# A minibinder against a Pooideae pectinesterase inhibitor domain-containing protein

Target sequence: MRSARVPTGKLLLIAALTAFSPLNCADATPESTCKAAADIDKRVNYDFCVSKLLAHHDSTEADAWGLAQISALIGANNAGDAMEDIKALLAKPGTGEKERSVLGHAGDLYDRVATAFIVAHDHINMRRYAAGKEKVAETVGFVRQCDEAFAKAGVSSLLKRESADSVQLAIICTAITNLIK

Starting binder sequence: DGVKYMKERSPRAMEQLFALPPGNEKIRMVVTIGFDRFLNKLHKDLQGKGPEERKAIEEEYKPRLVELEEELEERVEEIIEEVEAEEGGENQ

Computed backbone of the complex, before any changes:
């Protein structure tokens, strides 16, 4: 059975001629948006923000509303990468028993991080910015629980980069969401 | 042309095609991440490529898109079965 082909029809785009007033089209760039985000929240790492947004396939055509959504997608993808890193660590014969127990719990927490970022993306898409930011805050909570699980078990975290990146993406997503008019 | 075809299969389009169950956040996460990662990988492979190389890469990715759609459908079915099993257990 072949899957159905994607429709090839196009919607005619009618460009508004003579829009002389200030353009409300997508003037934002990853660079200008990350700069504005860093200005309102000093925890934002500008270079990290620009690098992550520019790597995304939709970023060049997005306004602030789109870039906030894209930052949530990047956060979800980063959590997915963390889950793959955890799976790889669990497959290694040298991973100790304490580490395996923490890694299992960490996998569940990063699944919840990814889910919360996707729910945040959906809320931002629907213009529910407060609800979106609440979901972004949940991601930080799950990451912190993961960090605490390693510490409580007395083992060095195997997920330090993933943790730091997830928190940065949450900060960035919240800051960019606050820029949306 | 190839990039547009891939984007029409984006998470938003797939939500409409799958008619996803309301409120199932895990299904939304799996489908959305799956397609977003696929498009990011294609985007990365297209960087710095000329028109002929882009066409070749896009053609290579078309069968991978079909494989992704099949994998996501199977994963969604597994998630639905897991939810139904949990609901049955709760009725005890």

Helix 2 of the 92-residue binder lay across the target's His56–Asp58 loop and two helical stretches, Leu73–Asp81 and Asp111–Asp122. All structures and outcomes here were computed, and none was measured in an assay.

## The flank and the Ile118 patch

The first variant, P11K+E90D, replaced a helix 1 proline and a loop glutamate, neither in steady contact with the target. It was predicted to strengthen the interaction and became the current lead. The binder shifted, Lys11 formed a salt bridge with target Asp58, and binder Phe18 met target Asn125. Binder Asp90 made no lasting contact. The new charge or the removal of a helix-straining proline may have helped, but neither swap was tested alone.

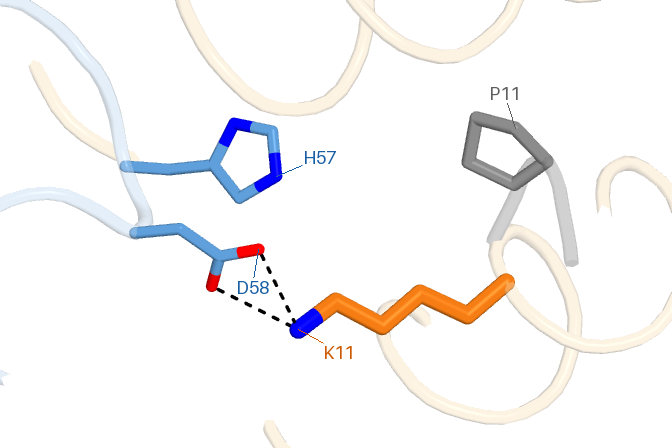
P11K near target His57 and Asp58, with the old binder overlaid on the new pose (old side chain gray, new orange, target blue). Throughout, dashed lines are the polar contacts of just the one model drawn; the description keeps to bonds found in a majority of the models.

R28N+M29N replaced the binder's Arg28, paired with target Asp122, and Met29, which lay against target Ala114, Thr115 and Ile118. After these swaps, the binder showed a loss in predicted affinity relative to the current lead. Its Asn28 only grazed the target, while Asn29 hydrogen-bonded to target Thr115 but missed Ala114. The short amides probably could not replace a salt bridge and a long nonpolar chain.

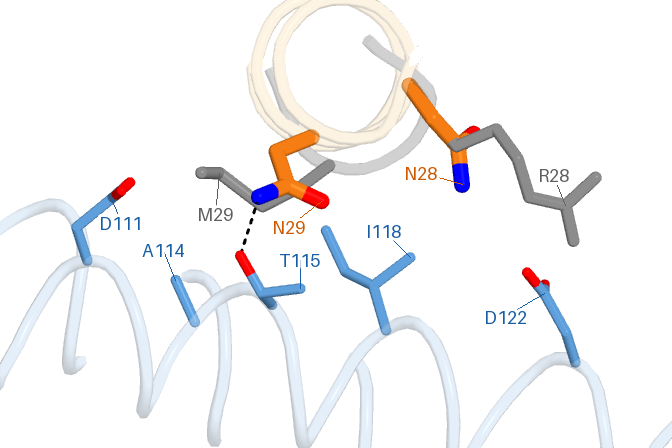
R28N+M29N with target Asp111, Ala114, Thr115, Ile118 and Asp122.

## The middle of helix 2

In F18D+D36W, the binder gave up Phe18, which touched target Asp122 and Asn125, and Asp36, which hydrogen-bonded to target His56 and Asn77 and touched Leu73. The result was modelled as a far looser binder than the current lead. It could not be placed reliably, so its contacts were unknown. Tryptophan may have been too bulky for the aspartate's polar niche.

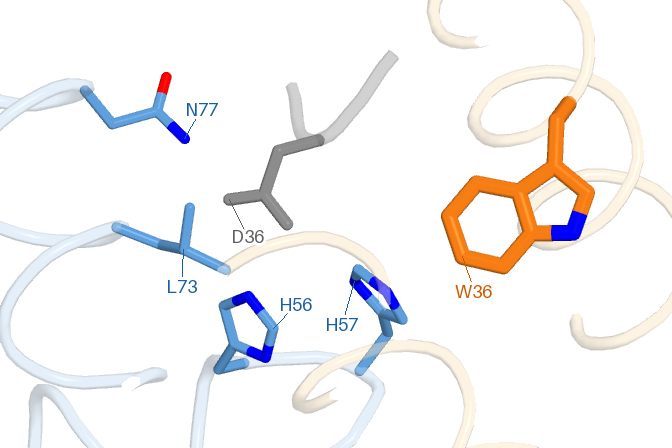
D36W overlaid on the earlier pose, with target His56, His57, Leu73 and Asn77.

I33S+D36N changed the same aspartate along with binder Ile33, which rested on target Ala76. Computed binding was weaker than that of the current lead. Binder Ser33 hydrogen-bonded to target Asn77, and binder Asn36 to target His56 and His57, but binder positions 36 and 37 both lost their bonds to that asparagine. The rearranged network apparently did not repay the lost nonpolar contact.

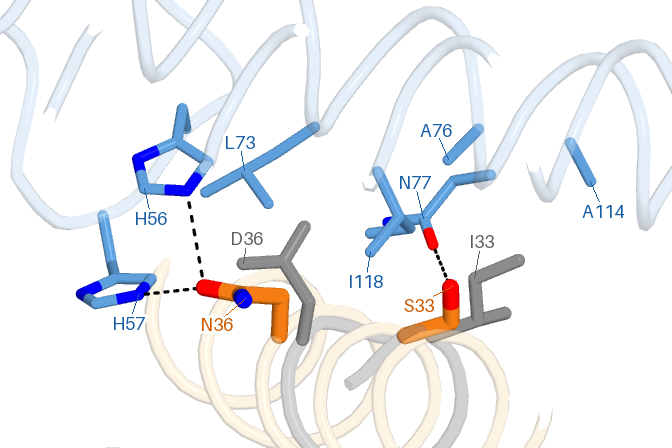
I33S+D36N with target His56, His57, Leu73, Ala76 and Asn77.

T32W+R37S replaced binder Thr32, which touched target Ile118, and binder Arg37, which bonded to target Asn77 and the Gly80 backbone and paired with Asp81. The predicted outcome was a steep decline. Binder Trp32 reached target Leu73, Ile118 and His121, while binder Ser37 merely brushed target Asn77. Either the missing salt bridge or displacement by the large ring could have been responsible.

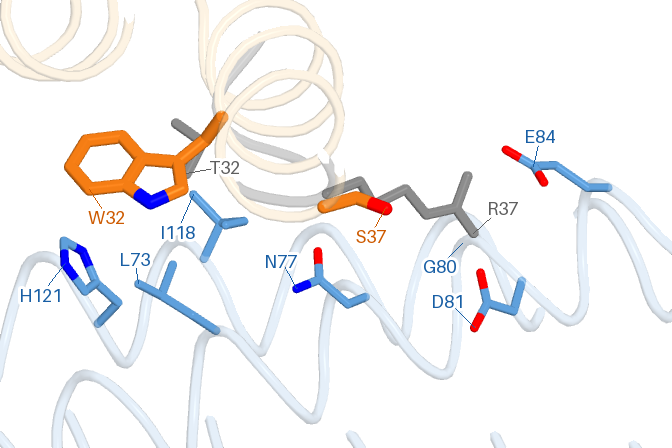
T32W+R37S with target Leu73, Asn77, Gly80, Asp81, Ile118 and His121.

K11L+M29H removed the binder's lysine facing target Asp58 and its methionine on the Ile118 patch. This variant was predicted to bind far less strongly than the current lead. Its Leu11 found no steady partner, and its His29 kept target Ile118 and bonded to Asp122 but left Ala114 and Thr115. A rigid ring probably covered that patch less well than a flexible chain.

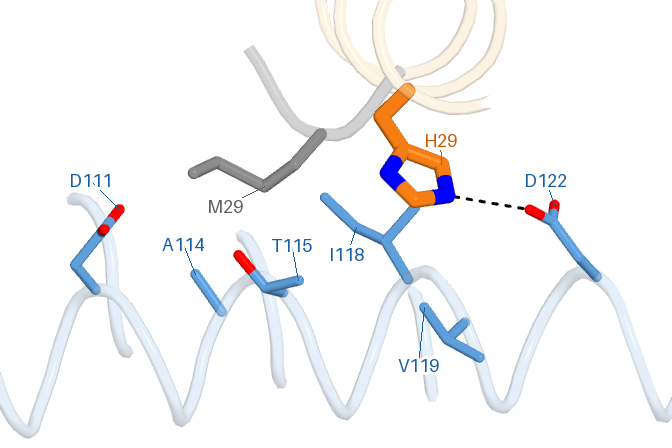
M29H with target Asp111, Ala114, Thr115, Ile118, Val119 and Asp122.

## Around the target's histidine loop

F18A+N40D altered binder Phe18, beside target Asp122 and Asn125, and binder Asn40, which touched target His56 and hydrogen-bonded to the backbone and side chain of His57. The pair left the modelled interaction about as it was, and was not kept. Binder Asp40 reproduced the asparagine's contacts, while Ala18 lost touch and Lys11 lost its salt bridge. Those helix 1 contacts therefore looked dispensable.

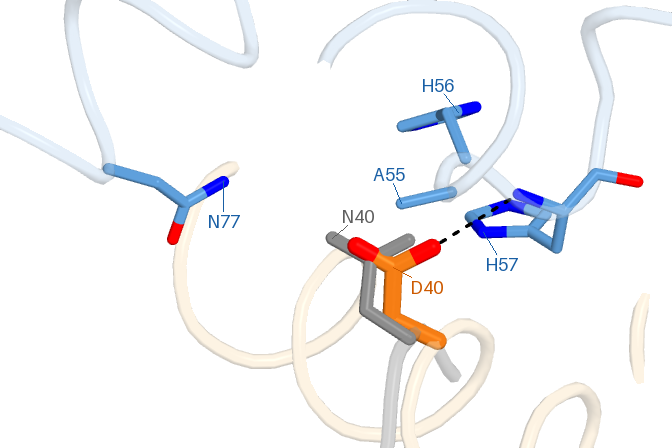
N40D with target Ala55, His56, His57 and Asn77.

D36L+L39F replaced the binder's aspartate bonded to target His56 and Asn77, and its leucine against target His57. Afterward, predicted affinity fell far below that of the current lead. Binder Leu36 touched target His56, Leu73 and Asn77 without hydrogen bonds, and binder Phe39 touched target Phe20 and His57. Nonpolar contact seemed a poor substitute for the aspartate's bonds, although the larger residue at 39 may also have cost something.

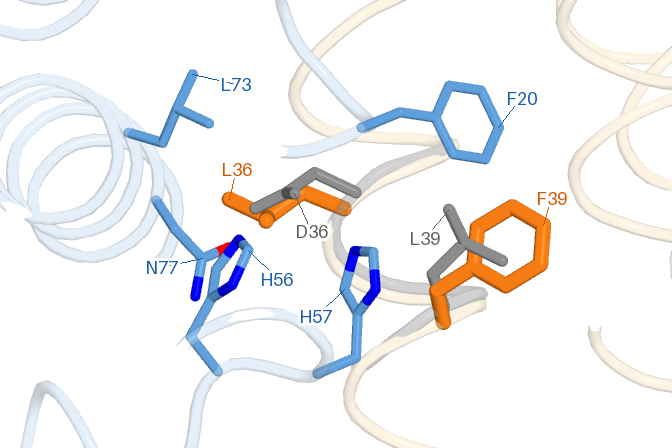
D36L+L39F with target Phe20, His56, His57, Leu73 and Asn77, the old binder overlaid on the new pose.

L39E+N40M changed binder Leu39 and Asn40, which held target His57 through packing and hydrogen bonds respectively. The resulting binder was computed to be much looser than the current lead. Its Glu39 bonded to target His57 but sat near the like charge of Asp58. Its Met40 touched both loop histidines and bonded to neither. Repulsion and lost hydrogen bonds were both plausible causes.

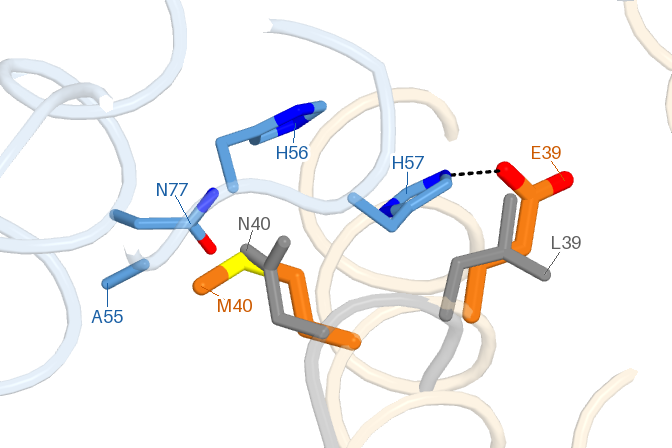
L39E+N40M with target Ala55, His56, His57 and Asn77.

L39V+N40V turned the same two partners of target His57 into valines. Predicted binding was much weaker than that of the current lead. No dependable pose emerged, so contacts could not explain it. Valine's side chain cannot hydrogen-bond, and its branching suits helices poorly, either of which may have mattered.

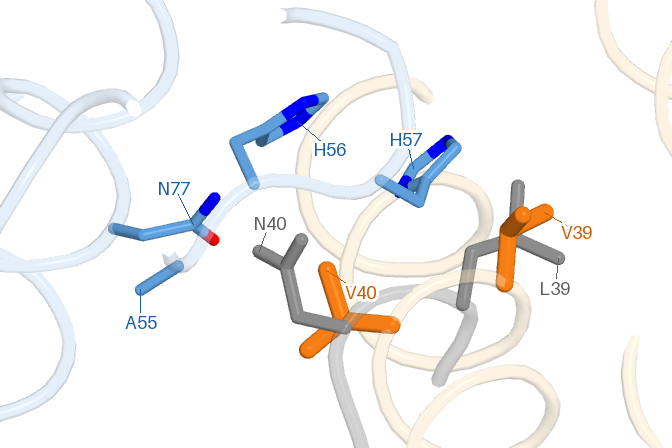
L39V+N40V with target Ala55, His56, His57 and Asn77.

F18V+H43K exchanged binder Phe18, on target Asp122 and Asn125, and binder His43, on target His57. The computed outcome was essentially no change, and the current lead stayed. Binder Lys43 bonded to the backbone of target Leu54 and His56 and touched Ala55 and His57, while binder Val18 had no steady contact. Both positions appeared tolerant, unless their effects cancelled.

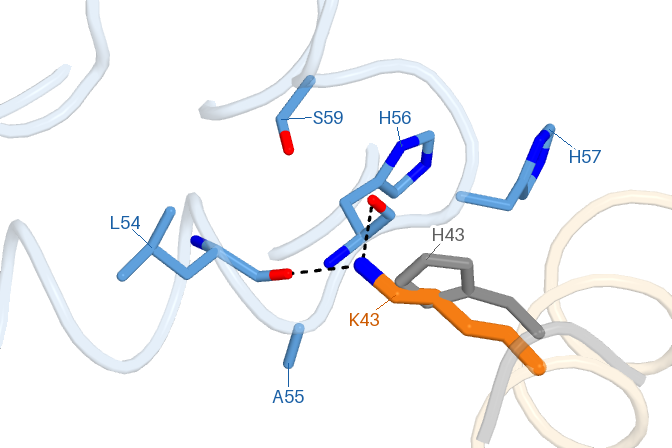
H43K with target Leu54, Ala55, His56, His57 and Ser59.

## The Thr115 edge and the target's aspartates

K11D+E25L reversed the binder's charge facing target Asp58 and replaced its Glu25, which leaned on target Val119. The variant was expected to bind less strongly than the current lead. In a shifted pose, binder Leu25 covered target Thr115 and Val119, while binder Asp11 only skimmed target Ile14 and Ala16. An acid at 11 may have been unwelcome near target Asp58, outweighing the added packing.

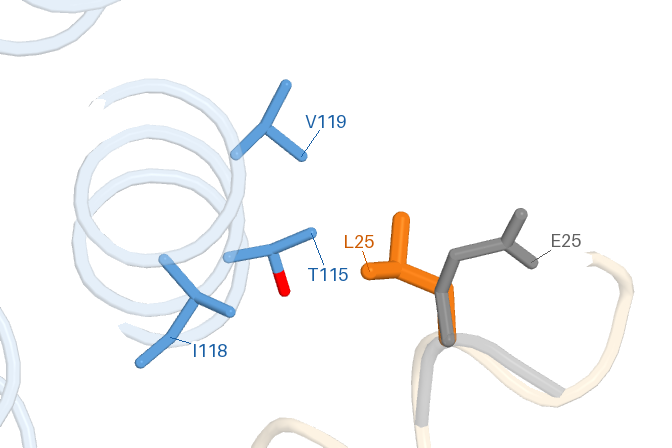
E25L with target Thr115, Ile118 and Val119, the old binder overlaid on the new pose.

F18L+M29K replaced the binder's ring on target Asp122 and Asn125 and its methionine on target Ala114, Thr115 and Ile118. It left the predicted interaction roughly unchanged and was not carried forward. Binder Leu18 still touched target Asp122. Binder Lys29 kept the methionine's packing, bonded to target Thr115 and took over target Asp111 from binder Lys26. Lysine's long carbon stem probably stood in for methionine.

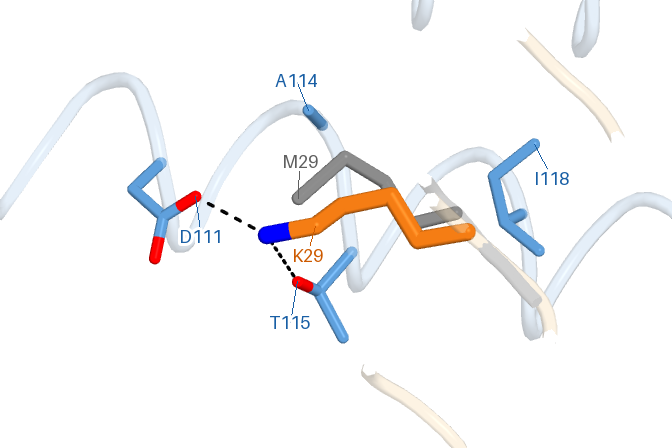
M29K with target Asp111, Ala114, Thr115 and Ile118.

E25L+R37K changed the binder's glutamate on target Val119 and its arginine on target Asn77, Gly80 and Asp81. After these swaps, the binder showed a gain in predicted affinity and became the current lead. Its Leu25 spanned target Thr115 and Val119, and its Lys37 touched target Asn77 and kept the Asp81 salt bridge. Binder Lys7 and His43 gained contacts around the histidine loop, while Lys11 and Phe18 lost their partners. Leucine plausibly suited the valine better than an acid did, but it had also appeared in a losing pair and could not be credited alone.

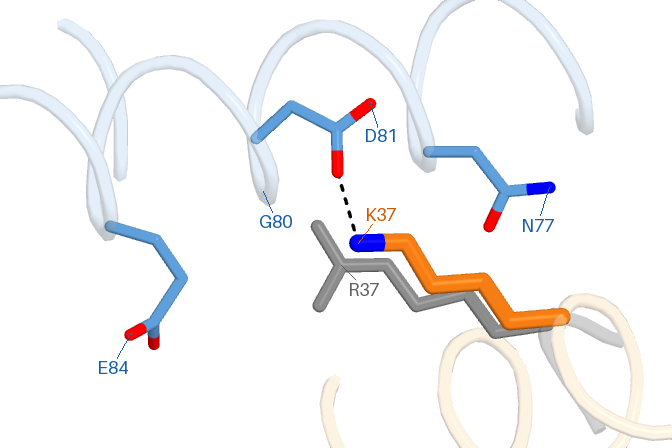
R37K with target Asn77, Gly80, Asp81 and Glu84.

## The outer surface and the helix 2 face

Q16E+E71K changed residues on binder helices 1 and 3 that had no steady target contact. Modelled binding was on par with that of the current lead, which was retained. Neither new side chain engaged the target, which probably explained why their charges mattered little.

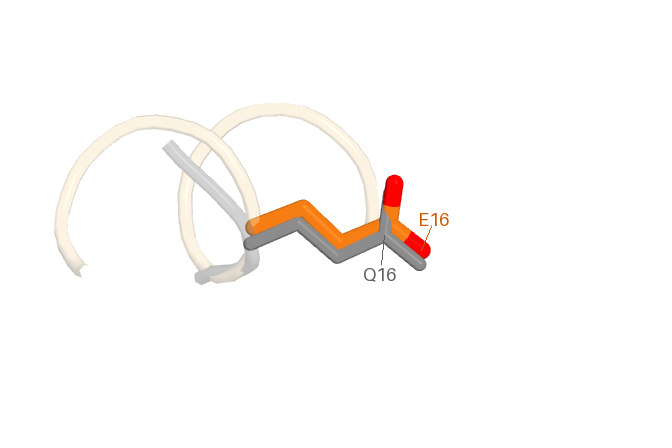
Q16E, with no target residue near enough to draw.

I33T+L39V shortened the binder's side chains on target Ala76 and His57. The predicted outcome was a decline from the current lead. Both contacts survived, and binder Thr33 also touched target Asn77, but binder Asp36 lost target Leu73 and binder His43 lost its bond to target Leu54. The smaller residues may have supported the surrounding interface less well.

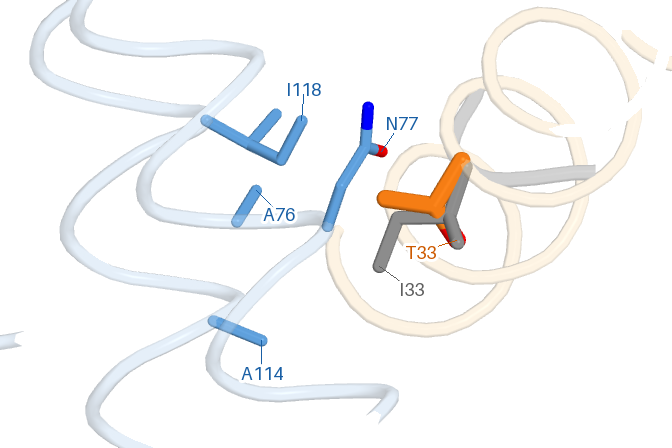
I33T with target Ala76, Asn77, Ala114 and Ile118.

## The whole interface

The best design was P11K+E25L+R37K+E90D, predicted to bind far better than the start, with a confidently modelled interface.

Final sequence: DGVKYMKERSKRAMEQLFALPPGNLKIRMVVTIGFDKFLNKLHKDLQGKGPEERKAIEEEYKPRLVELEEELEERVEEIIEEVEAEEGGDNQ

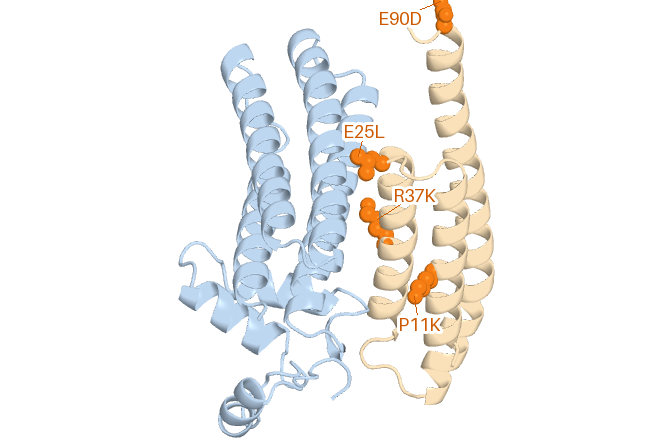
The final complex, with the target pale blue, the binder pale orange and side chains that differ from the start as orange spheres.

The predictions favored an interface carried by binder helix 2, although paired swaps left individual contributions uncertain. On the target's Ala114–Val119 patch, they favored leucine at binder position 25, a long flexible chain at 29 (methionine or lysine) and a modest threonine at 32. Full-sized aliphatic residues at binder positions 33 and 39 suited target Ala76 and His57.

Around target His56, His57 and Asn77, they favored short hydrogen-bonding side chains: aspartate at binder position 36, and asparagine or aspartate at 40. Positive residues at binder positions 26, 28 and 37 matched target Asp111, Asp122 and Asp81, and binder Lys7 matched target Asp58. Binder position 43 accepted histidine or lysine, and 18 accepted smaller nonpolar residues.

The predictions disfavored variants that put nonpolar residues at 36 or 40, shortened 28, 29, 33, 37 or 39 to small side chains, added large rings at 32 or 39, or brought acids toward target Asp58.